# Shaping a minibinder against a putative isomerase

The site on this putative isomerase posed a problem of mixed chemistry. Aromatic and aliphatic side chains lay among arginines, a glutamate and exposed backbone, so a binder had to cover greasy surface without stranding the polar groups beside it. The starting design was a helical minibinder of 93 residues.

Target sequence: MAEPVKIKIWSDYVCPFCMLAEGPLEEAIKDVGGEVEVEWMPFELRPHPQPTLRPEDAYLPSIWERAVYPMARRLGVDITLPAVSPQPYTALAFEGYQYAAEHGLGTAYNQRMFRAFFQENQDLGQIDVLVALAGEIGLDEAGFRAALADGTYRARHQEALREAAAHRVQSVPTLLVGDIRIEGVPRPAQLRKAILDARAQQAEGVVYGASCGIDGSC

Starting binder: GLSREEAIELALEAFREEAKEIASEEKIEDGADLLRESFRQGDLGFMINLLYVALQGAEVPDDDLELYDFFYRIHRAIREGRYDEAAEIIRAR

The two are predicted to dock like this:
Amino acid sequence: MAEPVKIKIWSDYVCPFCMLAEGPLEEAIKDVGGEVEVEWMPFELRPHPQPTLRPEDAYLPSIWERAVYPMARRLGVDITLPAVSPQPYTALAFEGYQYAAEHGLGTAYNQRMFRAFFQENQDLGQIDVLVALAGEIGLDEAGFRAALADGTYRARHQEALREAAAHRVQSVPTLLVGDIRIEGVPRPAQLRKAILDARAQQAEGVVYGASCGIDGSC
Amino acid sequence: GLSREEAIELALEAFREEAKEIASEEKIEDGADLLRESFRQGDLGFMINLLYVALQGAEVPDDDLELYDFFYRIHRAIREGRYDEAAEIIRAR
Repeated sequence: MAEPVKIKIWSDYVCPFCMLAEGPLEEAIKDVGGEVEVEWMPFELRPHPQPTLRPEDAYLPSIWERAVYPMARRLGVDITLPAVSPQPYTALAFEGYQYAAEHGLGTAYNQRMFRAFFQENQDLGQIDVLVALAGEIGLDEAGFRAALADGTYRARHQEALREAAAHRVQSVPTLLVGDIRIEGVPRPAQLRKAILDARAQQAEGVVYGASCGIDGSC
Repeated sequence: GLSREEAIELALEAFREEAKEIASEEKIEDGADLLRESFRQGDLGFMINLLYVALQGAEVPDDDLELYDFFYRIHRAIREGRYDEAAEIIRAR
């Protein structure tokens, strides 16, 4: 049985730890080889109308100095606390993800969103910004703008958010590797083990599409 | 009932108890200070990552979801003003 191991990763574009998870994920997949499929799932850390955070308040600089920057240095990731204030709501960017994924560019879109926010200080809450970024990765700008303006993917995005709730995802990043749940930024060894274990479970014929929630840990 | 700050300090004592077998005293206090800021902010979405950093990642089993759920439930109770519930969660462990 050569079915790929499925990895779901819940993520938000304003979450620095979600960007930091990209490297460990790519490294683990490369190391184990074989068939692995990654599906990016949305999670909004502070959905409208909840007030978003502001980088000029004390909290974000403190968390970045004490947790984000040290982890980024260890992982070799170029990341900076954006000056965009307040931090953007990300619902529109996630609607854009649905468009990009339908065109086979979901992963490229996510990577571009993280770099735009954390390396280029761009406001992902602005439609003009999102349209330009979509064009940069090869999406049709006019079609992308129309889809966002008309709300074409709003219902699909809301359905995707309900999947986070169904899996009891409460923080990001959160990964499901087959039935194995990982909370927070994963280490490559942790991910490699999870992928190999999930692959072994598929070979035994025990894969039922079940998942383990935080309160139902396997 | 407990005040918010009293509930936060109980949560930090629970953290120190969990961390004492894993990390040096200096690192435990650095982690406790980080978590205090998280509790005051009510930052549920980042809590797991901050807990991981506070516990020095490398010494906590990667798949200890019960520990993360424990602190998530405390964090949520404190954010929502349910301080006595946070204390009960701590005592039940």

All structures and binding outcomes here were computed by a predictive model rather than measured. Each trial was made on the running best and compared with it.

## Trial 1: D62A

Binder D62, in a loop, formed a salt bridge with target R187 and touched Q190, including a backbone hydrogen bond. D62A was predicted to impair binding. The alanine rested against target I182, and binder E59 took over R187, apparently without making up for the aspartate.

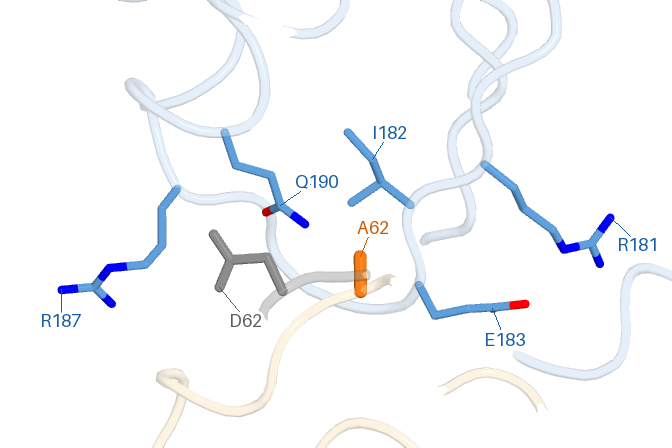
D62A near target I182, R187 and Q190, with the old side chain gray, the new one orange and target residues blue. The close-ups each come from a single predicted structure, whose polar contacts are dashed; the discussion ignores those that don't recur across predictions.

## Trial 2: L34F and D63E

Binder L34, in helix 2, lay against target R66, while D63 had no consistent partner. The pair underperformed in silico. The complex could not be placed reliably, so contacts offered no explanation.

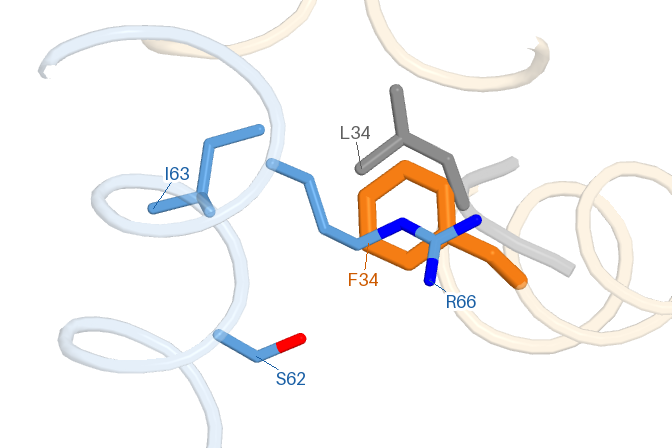
L34F beside target S62, I63 and R66.

## Trial 3: L34Q and D62Q

Glutamine replaced both the leucine against target R66 and the aspartate at R187 and Q190. Binding was predicted to suffer badly, and no dependable pose emerged. Losing a nonpolar contact and a charge pair together was a plausible cause.

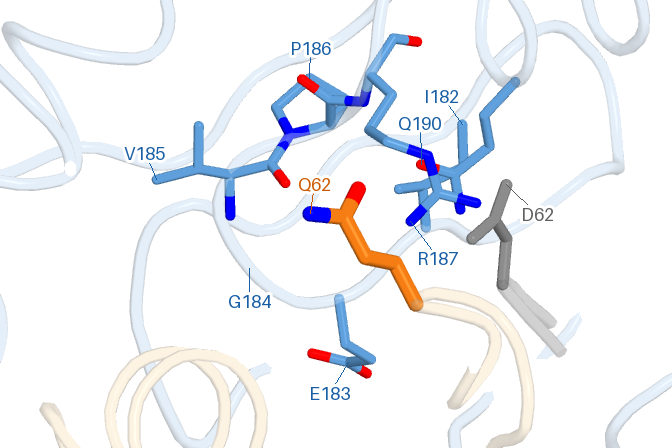
D62Q, laid onto the earlier design's pose, near target R187 and Q190.

## Trial 4: D43F and I48L

Binder D43 leaned on target Y59 and hydrogen-bonded to it; I48 sat against S171 and E183. This variant underperformed heavily in silico, and its placement was uncertain. Phenylalanine could not have kept the aspartate's hydrogen bond, though I48L may also have contributed.

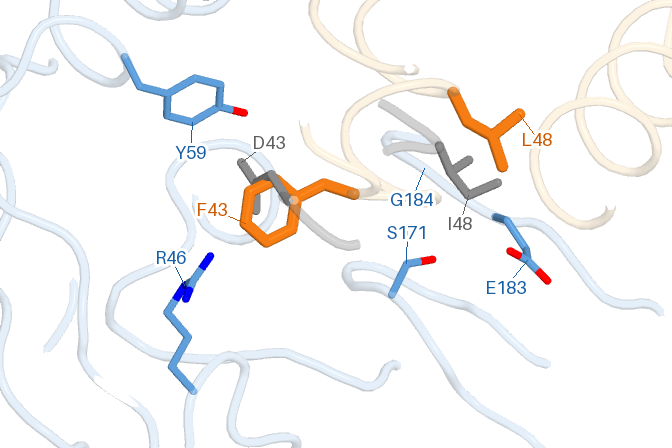
D43F and I48L with target R46, Y59, S171 and E183.

## Trial 5: L44I

Binder L44, in the loop before helix 3, only grazed target Q170 and S171. L44I was predicted to impair binding. Isoleucine grazed the same residues and binder L34 gained target I63, so the contacts did not explain the decline.

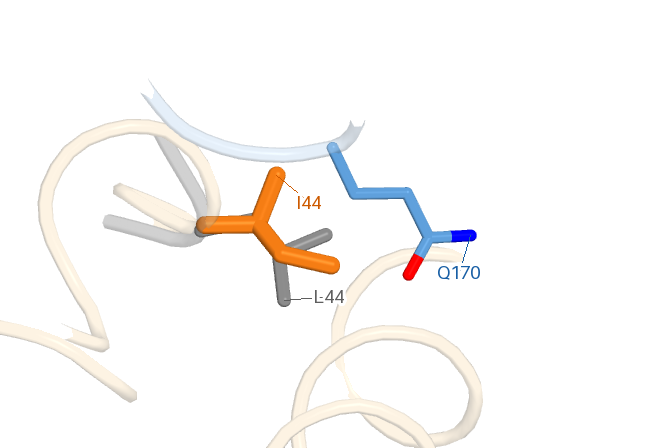
L44I next to target Q170.

## Trial 6: L34V, Q41R and Y72D

In the binder, L34 touched target R66, Q41 lay on L53 and Y59, and Y72 met Q170. Together the mutations were predicted to impair binding severely. With no trustworthy pose, the loss could not be traced to any one of them.

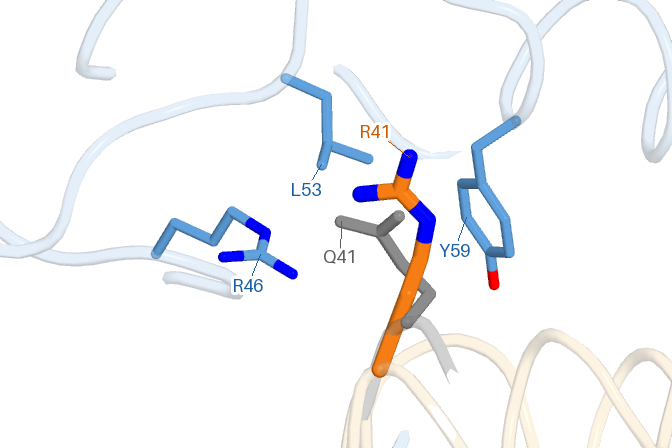
Q41R among target R46, L53 and Y59.

## Trial 7: L50F and V53W

On binder helix 3, L50 nestled against target F17 and I63, and V53 against A67. The aromatic pair fell far short of the running best in silico. No reliable pose was found; the rings may have been too bulky for this hydrophobic patch.

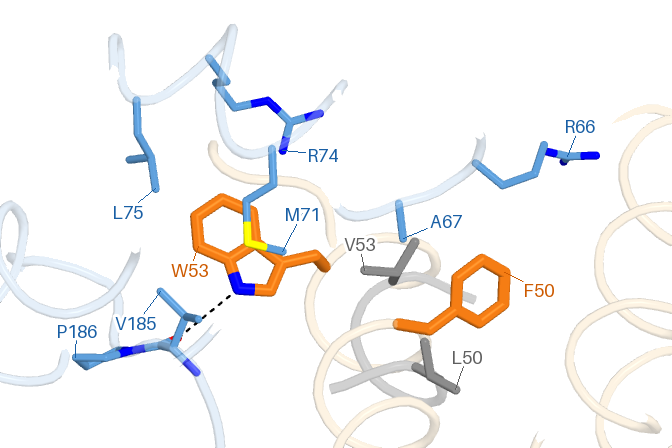
V53W and L50F near target R66, A67, M71 and R74.

## Trial 8: G45S, F46H and Y52I

Binder G45 made a backbone-to-backbone hydrogen bond with target V172, F46 covered C15, P16, F17 and L45, and Y52 touched M71. The triple mutant outperformed the starting design by a wide margin in silico and became the running best.

Binder S45 kept the backbone bond and added target L45, H46 lay against F17 and L45, and I52 just brushed E183 and G184. This trial alone could not divide the credit.

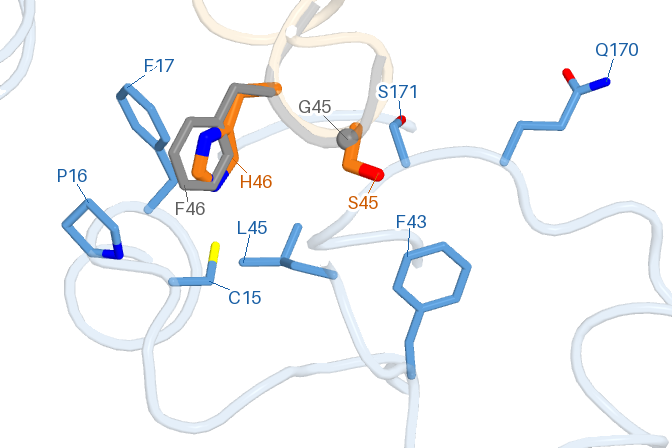
F46H and G45S with target C15, F17, L45 and S171.

## Trial 9: H46F

Binder H46, against target F17 and L45, was changed back to phenylalanine. That single reversion was predicted to impair binding sharply. The ring now contacted target P16, F17 and I63 but not L45, and binder L65 lost E183. The smaller, more polar imidazole probably fitted better at a spot bordered by backbone groups.

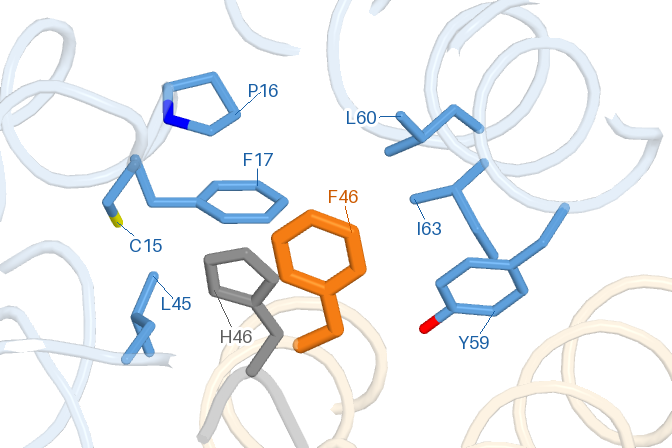
H46F among target P16, F17, L45 and I63.

## Trial 10: S45G

Binder S45 touched target L45 and bonded to the V172 backbone. Restoring glycine was predicted to improve binding, and this became the running best.

G45 kept V172 and added a backbone hydrogen bond to target S171. Binder D43 gained a salt bridge with target R46, while I48 gained S171 and N49 gained G184. Without a side chain here, the loop could probably settle more snugly.

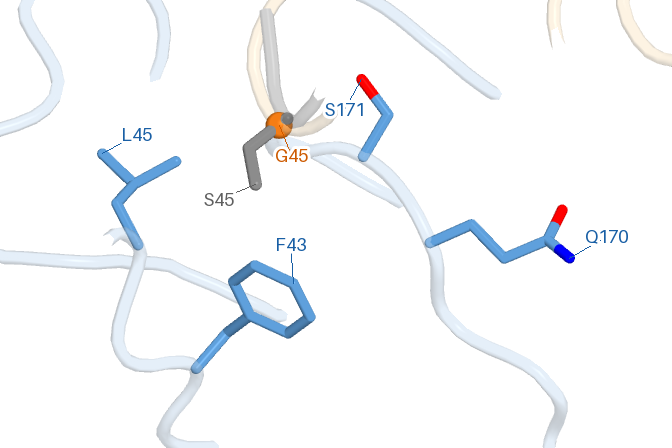
S45G beside target L45, Q170 and S171.

## Trial 11: I52Y

Binder I52 made only glancing contact with target E183 and G184. Returning it to tyrosine underperformed greatly in silico. The tyrosine found no stable partner, binder G45 and I48 lost target S171, and N49 lost G184. Isoleucine's value seemed to lie in letting its neighbours seat properly.

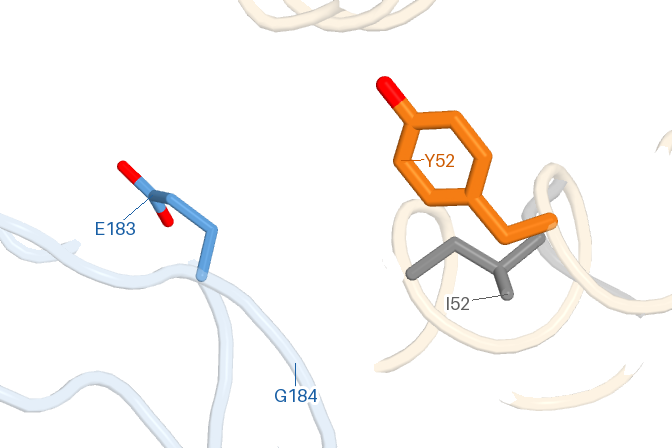
I52Y near target E183 and G184.

## Trial 12: D33E, L50V and L65V

Binder D33 skimmed target R66, L50 rested on F17, and L65 on E183. A large loss of binding was predicted for the combination.

E33 still skimmed R66, V50 touched I63 instead of F17, and V65 had no regular contact. Binder G45 and I48 also lost target S171, and D63 lost its hydrogen bond to Q190. The valines may have been too short, although neither was tested alone.

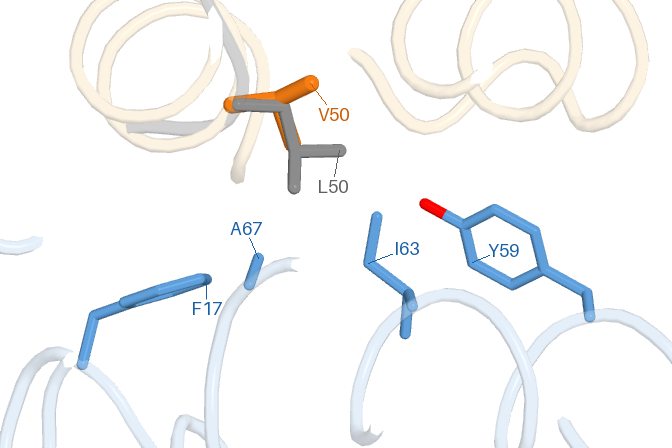
L50V with target F17, Y59, I63 and A67.

## Trial 13: L44P and H46F

Binder L44 lightly touched target Q170 and S171, and H46 lay against C15, F17 and L45. The double mutant underperformed in silico.

Proline kept the light contacts and phenylalanine added target P16, but binder G45 lost its bond to S171 and N49 lost G184. The result agreed with the preference for histidine in trial 9, though proline may also have constrained the loop.

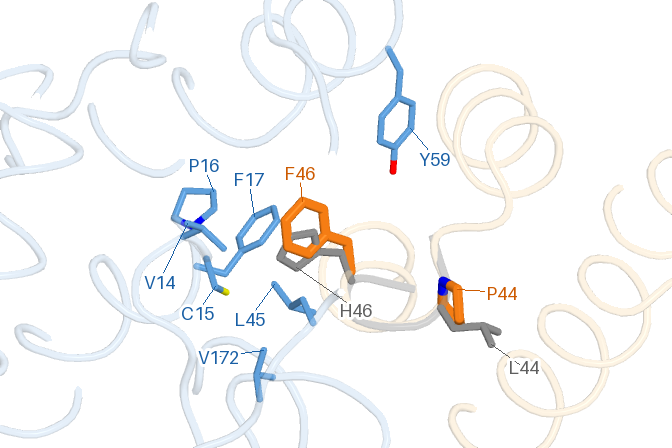
H46F and L44P near target C15, P16, F17 and L45.

## Trial 14: E37L and D63N

Binder E37 lay on target Y59, hydrogen-bonded to S62 and formed a salt bridge with R66; D63 hydrogen-bonded to Q190. The two mutations were predicted to improve binding and were carried forward.

L37 kept only Y59. N63 touched target I182 and hydrogen-bonded to the backbone of R181 and E183, while binder Y68 gained E183. An amide can both donate and accept hydrogen bonds, which suits a strand edge, and leucine suits an aromatic neighbour. Either mutation could have supplied the gain.

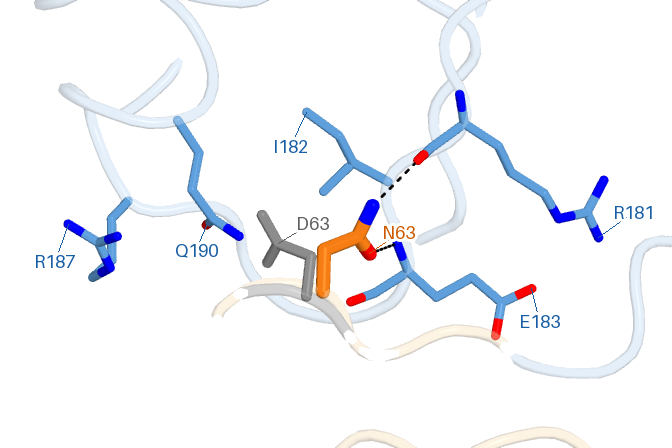
D63N beside target R181, I182 and E183.

## Trial 15: D33N, L50P and D62K

Binder D33 grazed target R66, L50 contacted F17 and I63, and D62 paired with R187 and touched Q190. This set was predicted to impair binding drastically.

N33 still grazed R66, P50 kept only I63, and K62 had no lasting partner. Binder I52 gained target G184, but Q41 lost L53 and N63 lost its bond to E183. Proline may have distorted helix 3, and lysine was probably repelled by R187.

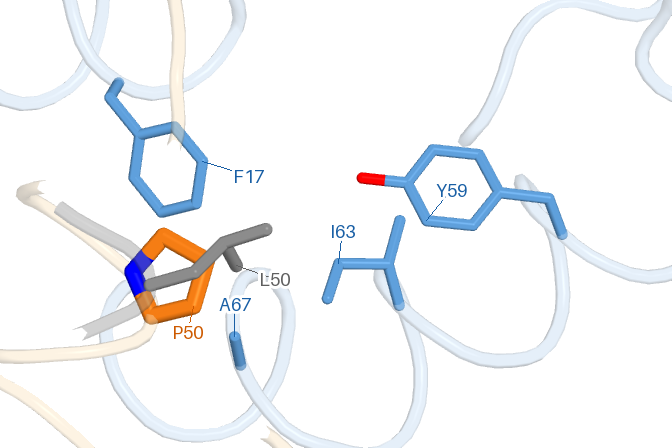
L50P among target F17, Y59, I63 and A67.

## The best design

The best design came from trial 14 and carried E37L, F46H, Y52I and D63N. It far outperformed the start in silico, with a confidently modelled interface.

Final binder: GLSREEAIELALEAFREEAKEIASEEKIEDGADLLRLSFRQGDLGHMINLLIVALQGAEVPDNDLELYDFFYRIHRAIREGRYDEAAEIIRAR

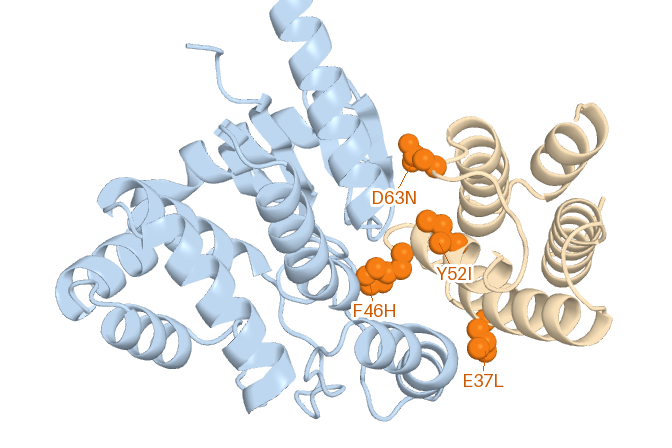
The final complex, with the target pale blue, the binder pale orange and side chains differing from the start as orange spheres.

## What this target wants

The predictions favored a binder loop fitted closely to target S171 and V172, with glycine at binder position 45 and histidine at 46, against target C15, F17 and L45. Position 52 did best with isoleucine, despite making little contact. Single mutations supported all three choices.

Around that centre, the modelled interface used aliphatic side chains: binder L34 on target I63 and R66, L37 on Y59, I48 on S171 and E183, L50 on F17 and I63, V53 on A67, and L65 on R181 and E183. Polar anchors completed it, with binder D43 at target R46 and Y59, D62 at R187, and N49 and N63 bonded to target backbone. Apart from D62, these were never tested singly, so their importance was less certain.

The predictions argued against phenylalanine at binder position 46, tyrosine at 52, serine at 45, isoleucine at 44 and removing the acid at 62. Every variant that replaced L34 or L50 also fared worse, though always alongside other mutations.